The target was a carbohydrate kinase PfkB domain-containing protein, and the sequence used may represent a single domain of it. Its binding site was a largely hydrophobic surface formed by a β-strand and the neighbouring loops and helices.

Target sequence: MSQILHSDLPHFVAFGEALTDLIRIGPDRWRSGCGGSPWNVAVAMSSLGQLSAFGGAISRDPFGEEIWRSSQKAHLDMRFIQQLLRPPQLAVVREVDPTRYFFIGQDSADLHFHL

Starting minibinder, 71 residues: EKVVFPADDLPLPIFFFLSVSGNDSIFVFKKQGGKYVLFPADDDDKDEKKPDPEFLKLAKKLVEFVLSFRN

Predicted structure:
């Protein structure tokens, strides 16, 4: 009969921004990838075997959808992600000089996480 | 000034990573005297920084948000 109920909460939660890195790999060629320090930390903790979650807001477009899909593939607890009708935050990076980049995404979804 | 929860509200330690405006912080709840108290996970004594009251308020709200999903 009786089973001891255990918390179904993650053991690690990273709150903050997730963004899309848009990397120039040629004159007219670009590659995208998921990024943002809190999101990367959550994914890393999951890969180390922790029950991990990312908490933040992402866009409802192909960029935000890729963050969602990548989070699922990383086995993150998805309950703390909000999908909003706001632009994505894009970090535009030239691969030759990855330390220099700029952002696109005025009033982006990541700024509107709602508690 | 500390963020404190009754011990009955947290069945086990939960670690929080908070990144706000480029400031990254890791927190853990530790049990003290029948309560769970929020601490920085990697406290640098030489930093001597006192927690920003607005940051603590945000941290408390985020923790309460996560706890609202408890069964």
């Amino acid at each position: 009969m009786s089973q001891i109920l255990h918390s179904d909460l993650p053991h690690f939660v990273a709150f903050g921004e997730a963004l899309t890195d848009l990397i120039r790999i040629g004159p007219d060629r670009w590659r995208s990838g998921c990024g943002g320090s809190p999101w990367n930390v959550a994914v890393a903790m999951s890969s180390l075997g922790q029950l991990s979650a990312f908490g933040g807001a992402i866009s409802r477009d192909p960029f935000g959808e890729e963050i969602w899909r990548s989070s699922q593939k990383a086995h993150l607890d998805m309950r703390f992600i909000q999908q909003l009708l706001r632009p994505p935050q894009l970090a535009v990076v030239r691969e030759v000089d990855p330390t220099r980049y700029f952002f696109i995404g005025q009033d982006s979804a990541d700024l509107h996480f709602h508690l | 000034e500390k963020v404190v929860f009754p011990a009955d509200d947290l069945p086990l330690p939960i670690f929080f990573f908070l990144s706000v405006s480029g400031n990254d912080s890791i927190f853990v709840f530790k049990k003290q005297g029948g309560k769970y108290v929020l601490f920085p996970a990697d406290d640098d004594d030489k930093d001597e920084k006192k927690p920003d009251p607005e940051f603590l308020k945000l941290a408390k709200k985020l923790v309460e948000f996560v706890l609202s999903f408890r069964n």

In the starting model, a binder strand running from Ile14 to Ser19 paired with the target backbone at His11, Val13 and Phe15. A binder helix lay alongside it, covering target Phe15, Phe80, Phe113 and Leu115 and ending near Leu9. All structures and outcomes described here came from computation, and none was measured in the laboratory. Each variant was compared with the parent sequence, meaning the best design up to that point.

The first variant, R70D, replaced an arginine at the end of the binder helix that rested against target Leu9. It scored about level with the parent sequence and was not kept. Aspartate also touched Leu9, which suggested that this hydrophobic neighbour had little preference between the two charges.

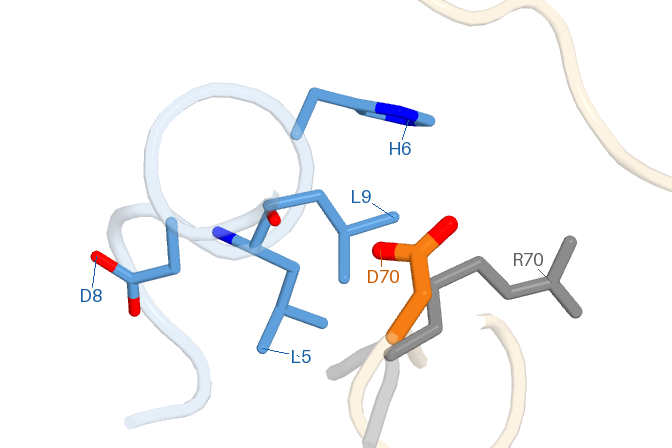
R70D beside target Leu5, His6, Asp8 and Leu9, with the old side chain in gray, the new one in orange and target residues in blue. Here and below, any dashes link polar atoms that lie close in one sampled model; the text goes by what most predictions agree on, which may be fewer bonds.

R70A replaced the same arginine next to target Leu9 with alanine. This gave a predicted gain, and the variant became the parent sequence. Ala70 preserved the contact, and a small nonpolar group probably suited the leucine better than either charged side chain.

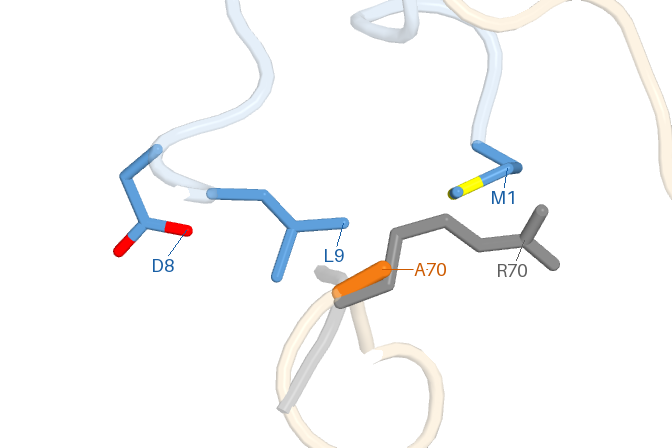
R70A with target Met1, Asp8 and Leu9.

In the binder strand, F15T changed a phenylalanine that lay against target Phe12 and formed backbone hydrogen bonds with His11 and Val13. The variant scored above the parent sequence and was carried forward. Threonine retained all these interactions, while in the preceding binder loop Pro11 reached target Leu9 and Leu12 left target His11. The preference of β-branched residues for strands may have helped, although the contacts did not establish a cause.

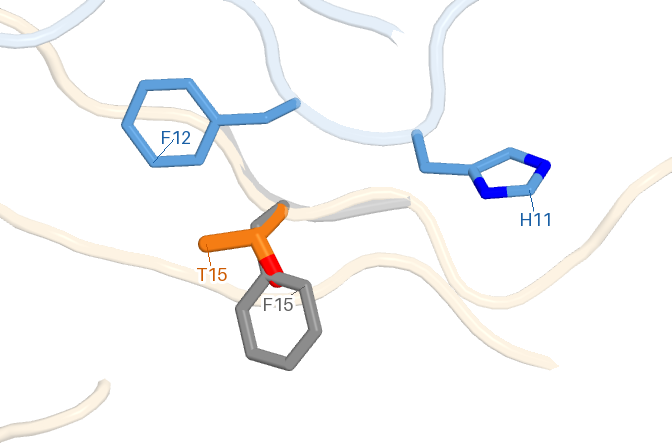
F15T next to target His11 and Phe12.

P11Q/F16N/L58F altered binder Pro11, which touched target Leu9, Phe16, which covered target Val13 and Phe15, and Leu58, which grazed target Leu115. A large predicted loss followed, and the binder could not be placed reliably. Putting a polar amide where an aromatic ring had covered hydrophobic residues was a plausible cause, but the three edits could not be separated.

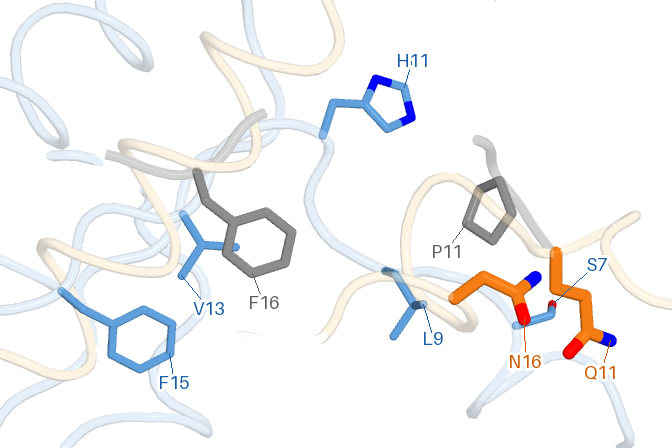
P11Q and F16N near target Leu9, Val13 and Phe15, with the variant laid onto the earlier design's pose.

L67M changed a leucine in the binder helix that only just reached target Leu9. It scored below the parent sequence. Methionine made fuller contact with Leu9, so the contacts did not explain the loss, though ordering a more flexible side chain may have carried a cost.

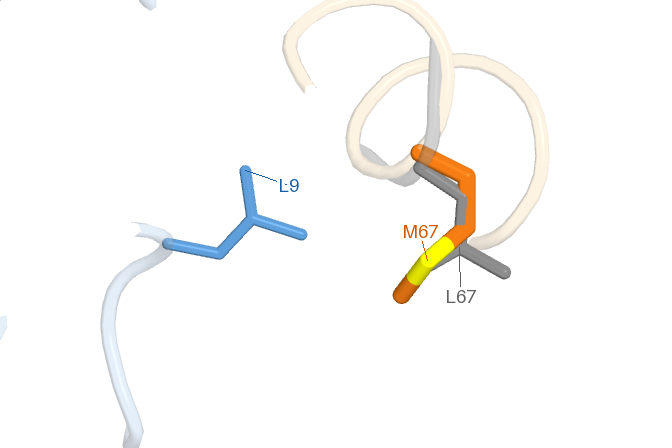
L67M beside target Leu9.

P11Y/I14Q/L67M edited three binder residues around target Leu9: Pro11 touched it, Ile14 lay against it and target His11, and Leu67 brushed it. The variant scored far below the parent sequence. Tyr11 met target Leu5 and Ser7, hydrogen bonding to the latter, while Gln14 had no stable partner and Met67 remained marginal. The binder shifted, and its Thr15 lost the backbone bonds to the target strand as Phe17 paired with target His11. This suggested a slip in strand register, which could not be assigned to any one edit.

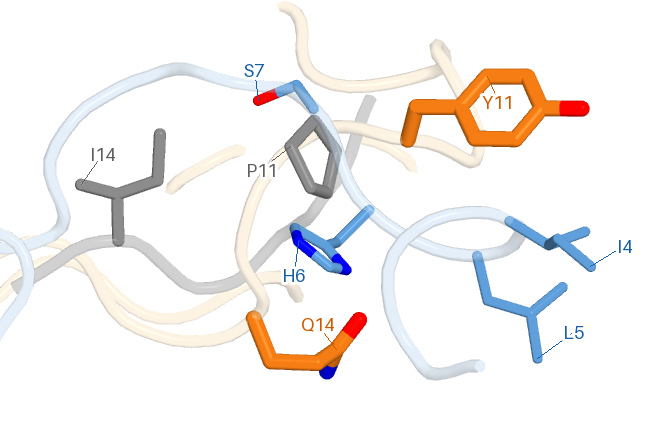
P11Y and I14Q near target Ile4, Leu5, His6 and Ser7, with the old binder laid onto the new pose.

The single edit I14Y replaced the isoleucine that contacted target Leu9 and His11. The predicted loss was large. Tyrosine made no lasting contact with the target, and binder Pro11 came away from Leu9, although binder Leu18 settled against target Phe15. The ring was probably too bulky and rigid for the space that isoleucine had occupied.

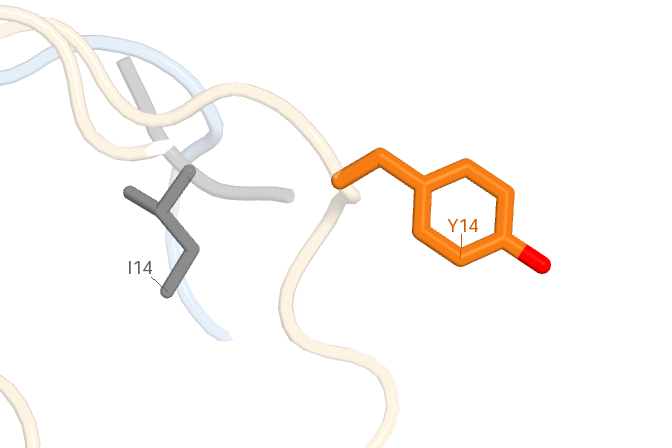
I14Y, with the old binder laid onto the new pose.

At the other end of the binder strand, S19Q replaced a serine that touched target Pro38 and shared a backbone hydrogen bond with target Phe15. The result was a predicted loss. Glutamine kept both interactions, and binder Leu18 and Leu62 gained contacts with target Phe15 and Phe113, respectively, so the contacts offered no clear explanation.

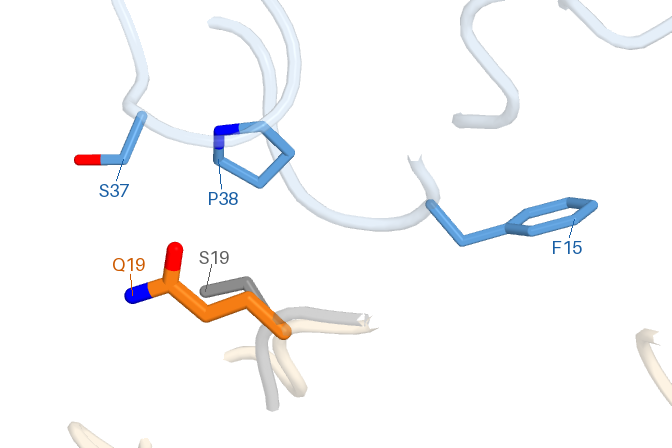
S19Q with target Phe15, Ser37 and Pro38.

I14M put methionine in place of the isoleucine beside target Leu9 and His11. The prediction was essentially unchanged, and isoleucine was retained. Methionine only skimmed target Leu9, Pro10 and His11, but a flexible nonpolar chain could apparently be accommodated where tyrosine could not.

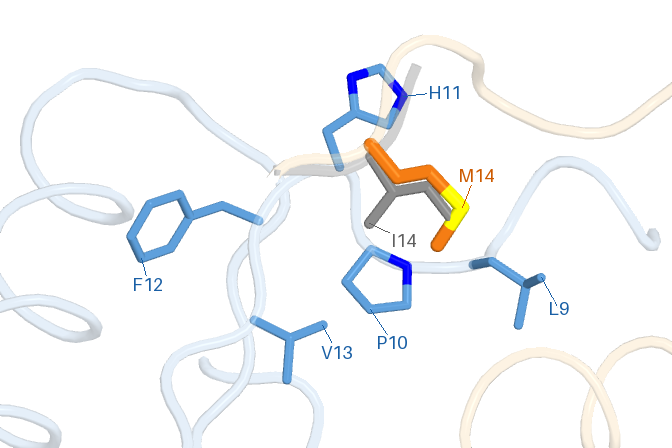
I14M along the target segment from Leu9 to Val13.

F65A removed a ring from the binder helix that sat among target Phe15, Phe80, Phe113 and Leu115. This variant fell far below the parent sequence and yielded no dependable binding pose. A methyl group presumably could not fill this hydrophobic patch, implying that Phe65 anchored the helix.

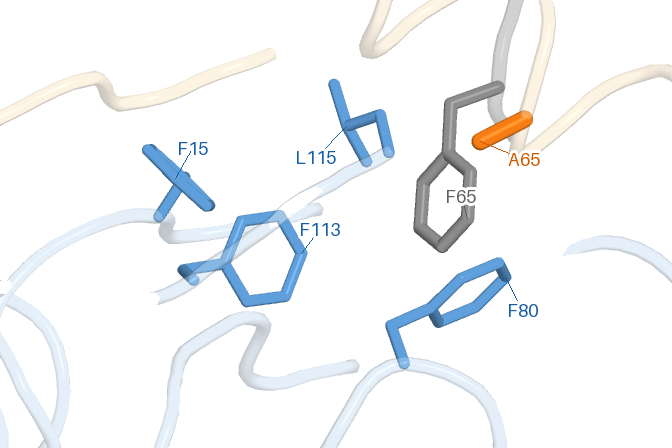
F65A amid target Phe15, Phe80, Phe113 and Leu115.

L58Y enlarged a binder helix residue that made only glancing contact with target Leu115. It produced a predicted loss. Tyrosine engaged Leu115 more fully and binder Leu18 met target Phe15, but binder Ile14 lost its contact with target His11. Added bulk at this edge may have disturbed the fit elsewhere.

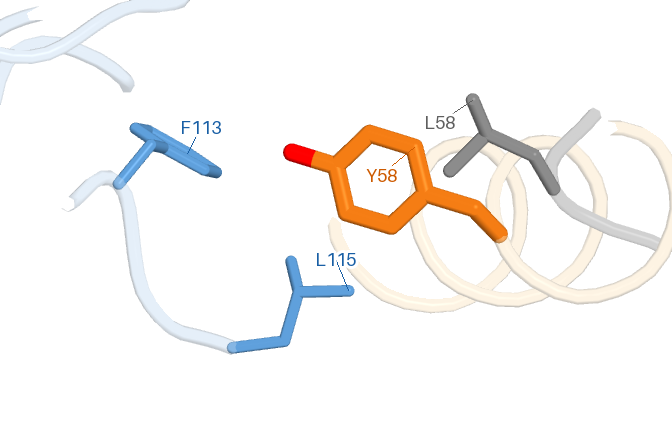
L58Y near target Phe113 and Leu115.

In the binder loop, P11H replaced the proline that touched target Leu9. Neither a gain nor a loss was evident, and the parent sequence stood. Histidine contacted target His6 and Ser7 instead, perhaps trading one peripheral interaction for another of similar value.

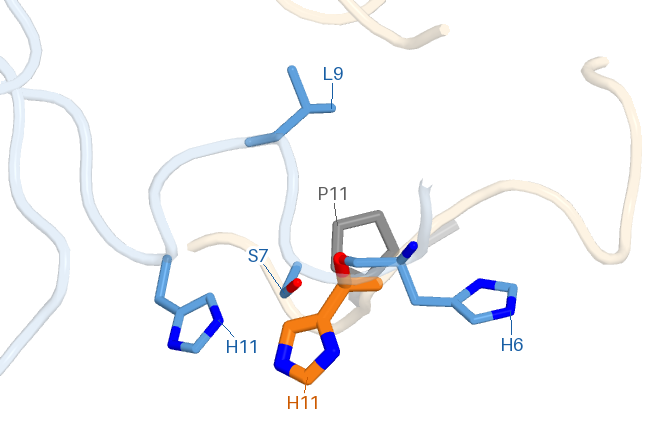
P11H with target His6, Ser7, Leu9 and His11.

F16Y/L67A/A70L changed binder Phe16, which lay over target Val13 and Phe15, together with Leu67, which grazed target Leu9, and Ala70, which rested on it. The variant scored far below the parent sequence, and its position on the target was uncertain. A buried hydroxyl at position 16, a cavity at 67 or crowding at 70 could each have contributed.

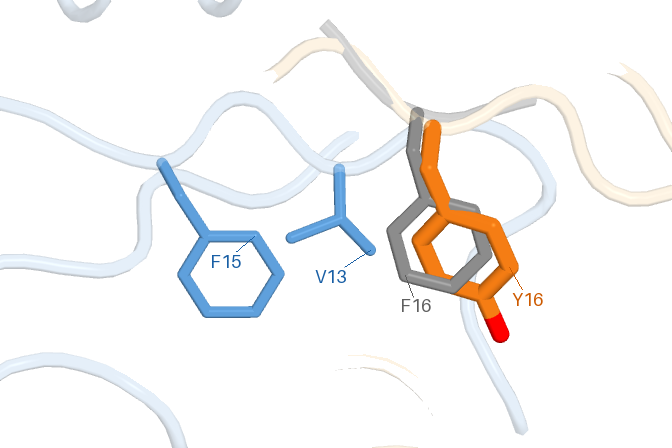
F16Y beside target Val13 and Phe15.

I14R/S19L/L67I replaced binder Ile14, next to target Leu9 and His11, Ser19, bonded to target Phe15 and touching Pro38, and Leu67, at the fringe of target Leu9. The outcome was a large predicted loss. Arg14 found no consistent contact, and Ile67 stayed marginal. Leu19 took up the contacts made by binder Phe17 in the parent sequence, against target Phe12, Ala14, Pro38 and Val41, while Phe17 paired with target His11. The strand thus appeared to have slid by two residues, possibly because a charge at 14 and a competing hydrophobic group at 19 together favored another register.

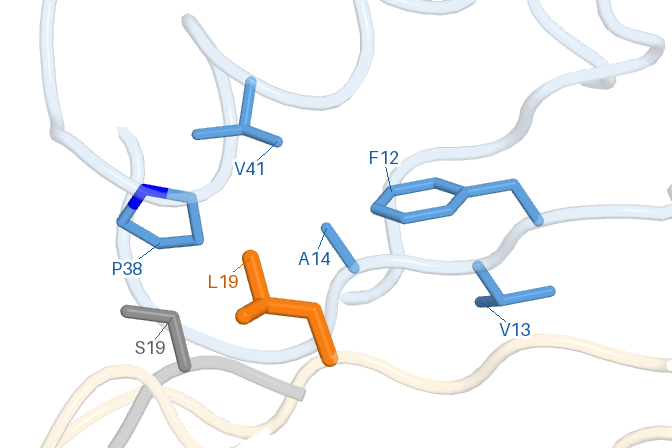
S19L among target Phe12, Val13, Ala14, Pro38 and Val41, with the old binder laid onto the new pose.

D8E/T15F/A70R changed binder Asp8, which had no stable target contact, and restored the starting residues at Thr15, paired with the target strand, and Ala70, beside target Leu9. It scored below the parent sequence. Glu8 remained unengaged, and the restored residues kept the same partners. Binder Leu12 regained target His11, binder Pro11 left Leu9, and binder Asn71 hydrogen bonded to target Asp8. The loss was consistent with undoing two favorable edits, although an effect of D8E could not be excluded.

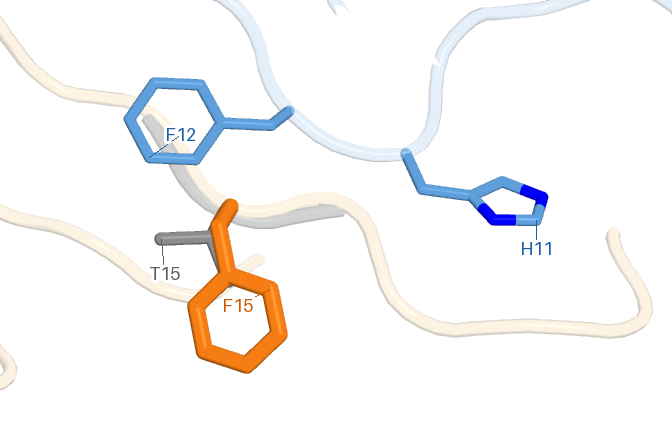
T15F next to target His11 and Phe12.

P11K/L18I/L62Y altered binder Pro11, which touched target Leu9, Leu18, which brushed target Phe15, and Leu62, which lay against target Phe15 and Leu115. The variant gave a predicted gain, and all three edits were kept. Tyr62 held the leucine's contacts and added target Phe113, whereas Lys11 and Ile18 only grazed target His11 and Phe15, respectively, and binder Ser19 lost contact with target Pro38. Wider aromatic packing by Tyr62 was a possible explanation, but no variant isolated it.

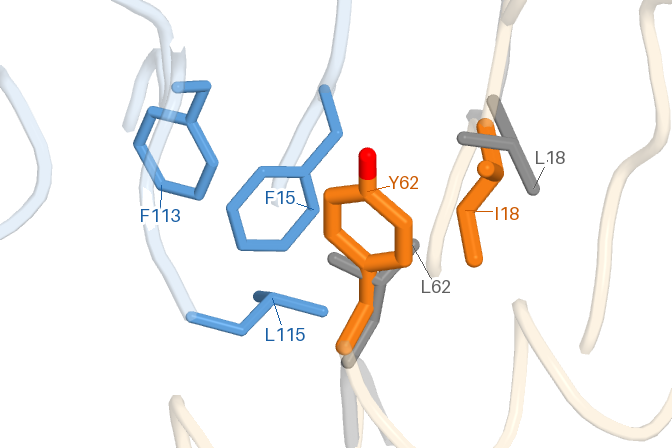
L62Y and L18I with target Phe15, Phe113 and Leu115.

This variant, carrying P11K/F15T/L18I/L62Y/R70A relative to the start, was the best overall. It scored far above the starting design, and its interface was predicted with confidence.

Final sequence: EKVVFPADDLKLPITFFISVSGNDSIFVFKKQGGKYVLFPADDDDKDEKKPDPEFLKLAKKYVEFVLSFAN

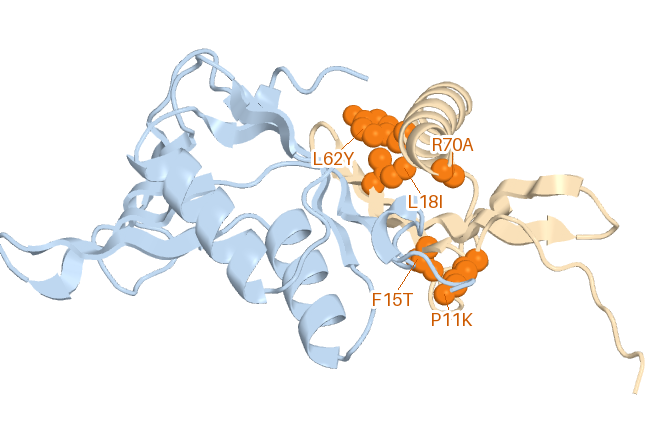
The final complex, with the target in pale blue, the binder in pale orange and side chains that differ from the start as orange spheres.

Taken together, the predictions favored a binder strand paired through residues 15, 17 and 19 with the backbone of target His11, Val13 and Phe15. Along it, they preferred isoleucine or methionine at 14, threonine over phenylalanine at 15 and serine over glutamine at 19. Binder Phe16 covered target Val13 and Phe15, and Phe17 filled the hollow between target Phe12, Ala14, Pro38 and Val41, although neither was edited alone. On the helix, the best model placed Phe65 in the target's aromatic patch, supported by Tyr62, Val66 and Phe69, with a small nonpolar residue at 70 against target Leu9. The predictions disfavored removing the ring at 65, tyrosine at 14 or 58, methionine at 67, and combinations that brought polar groups to 14 or 16 or moved the strand out of register.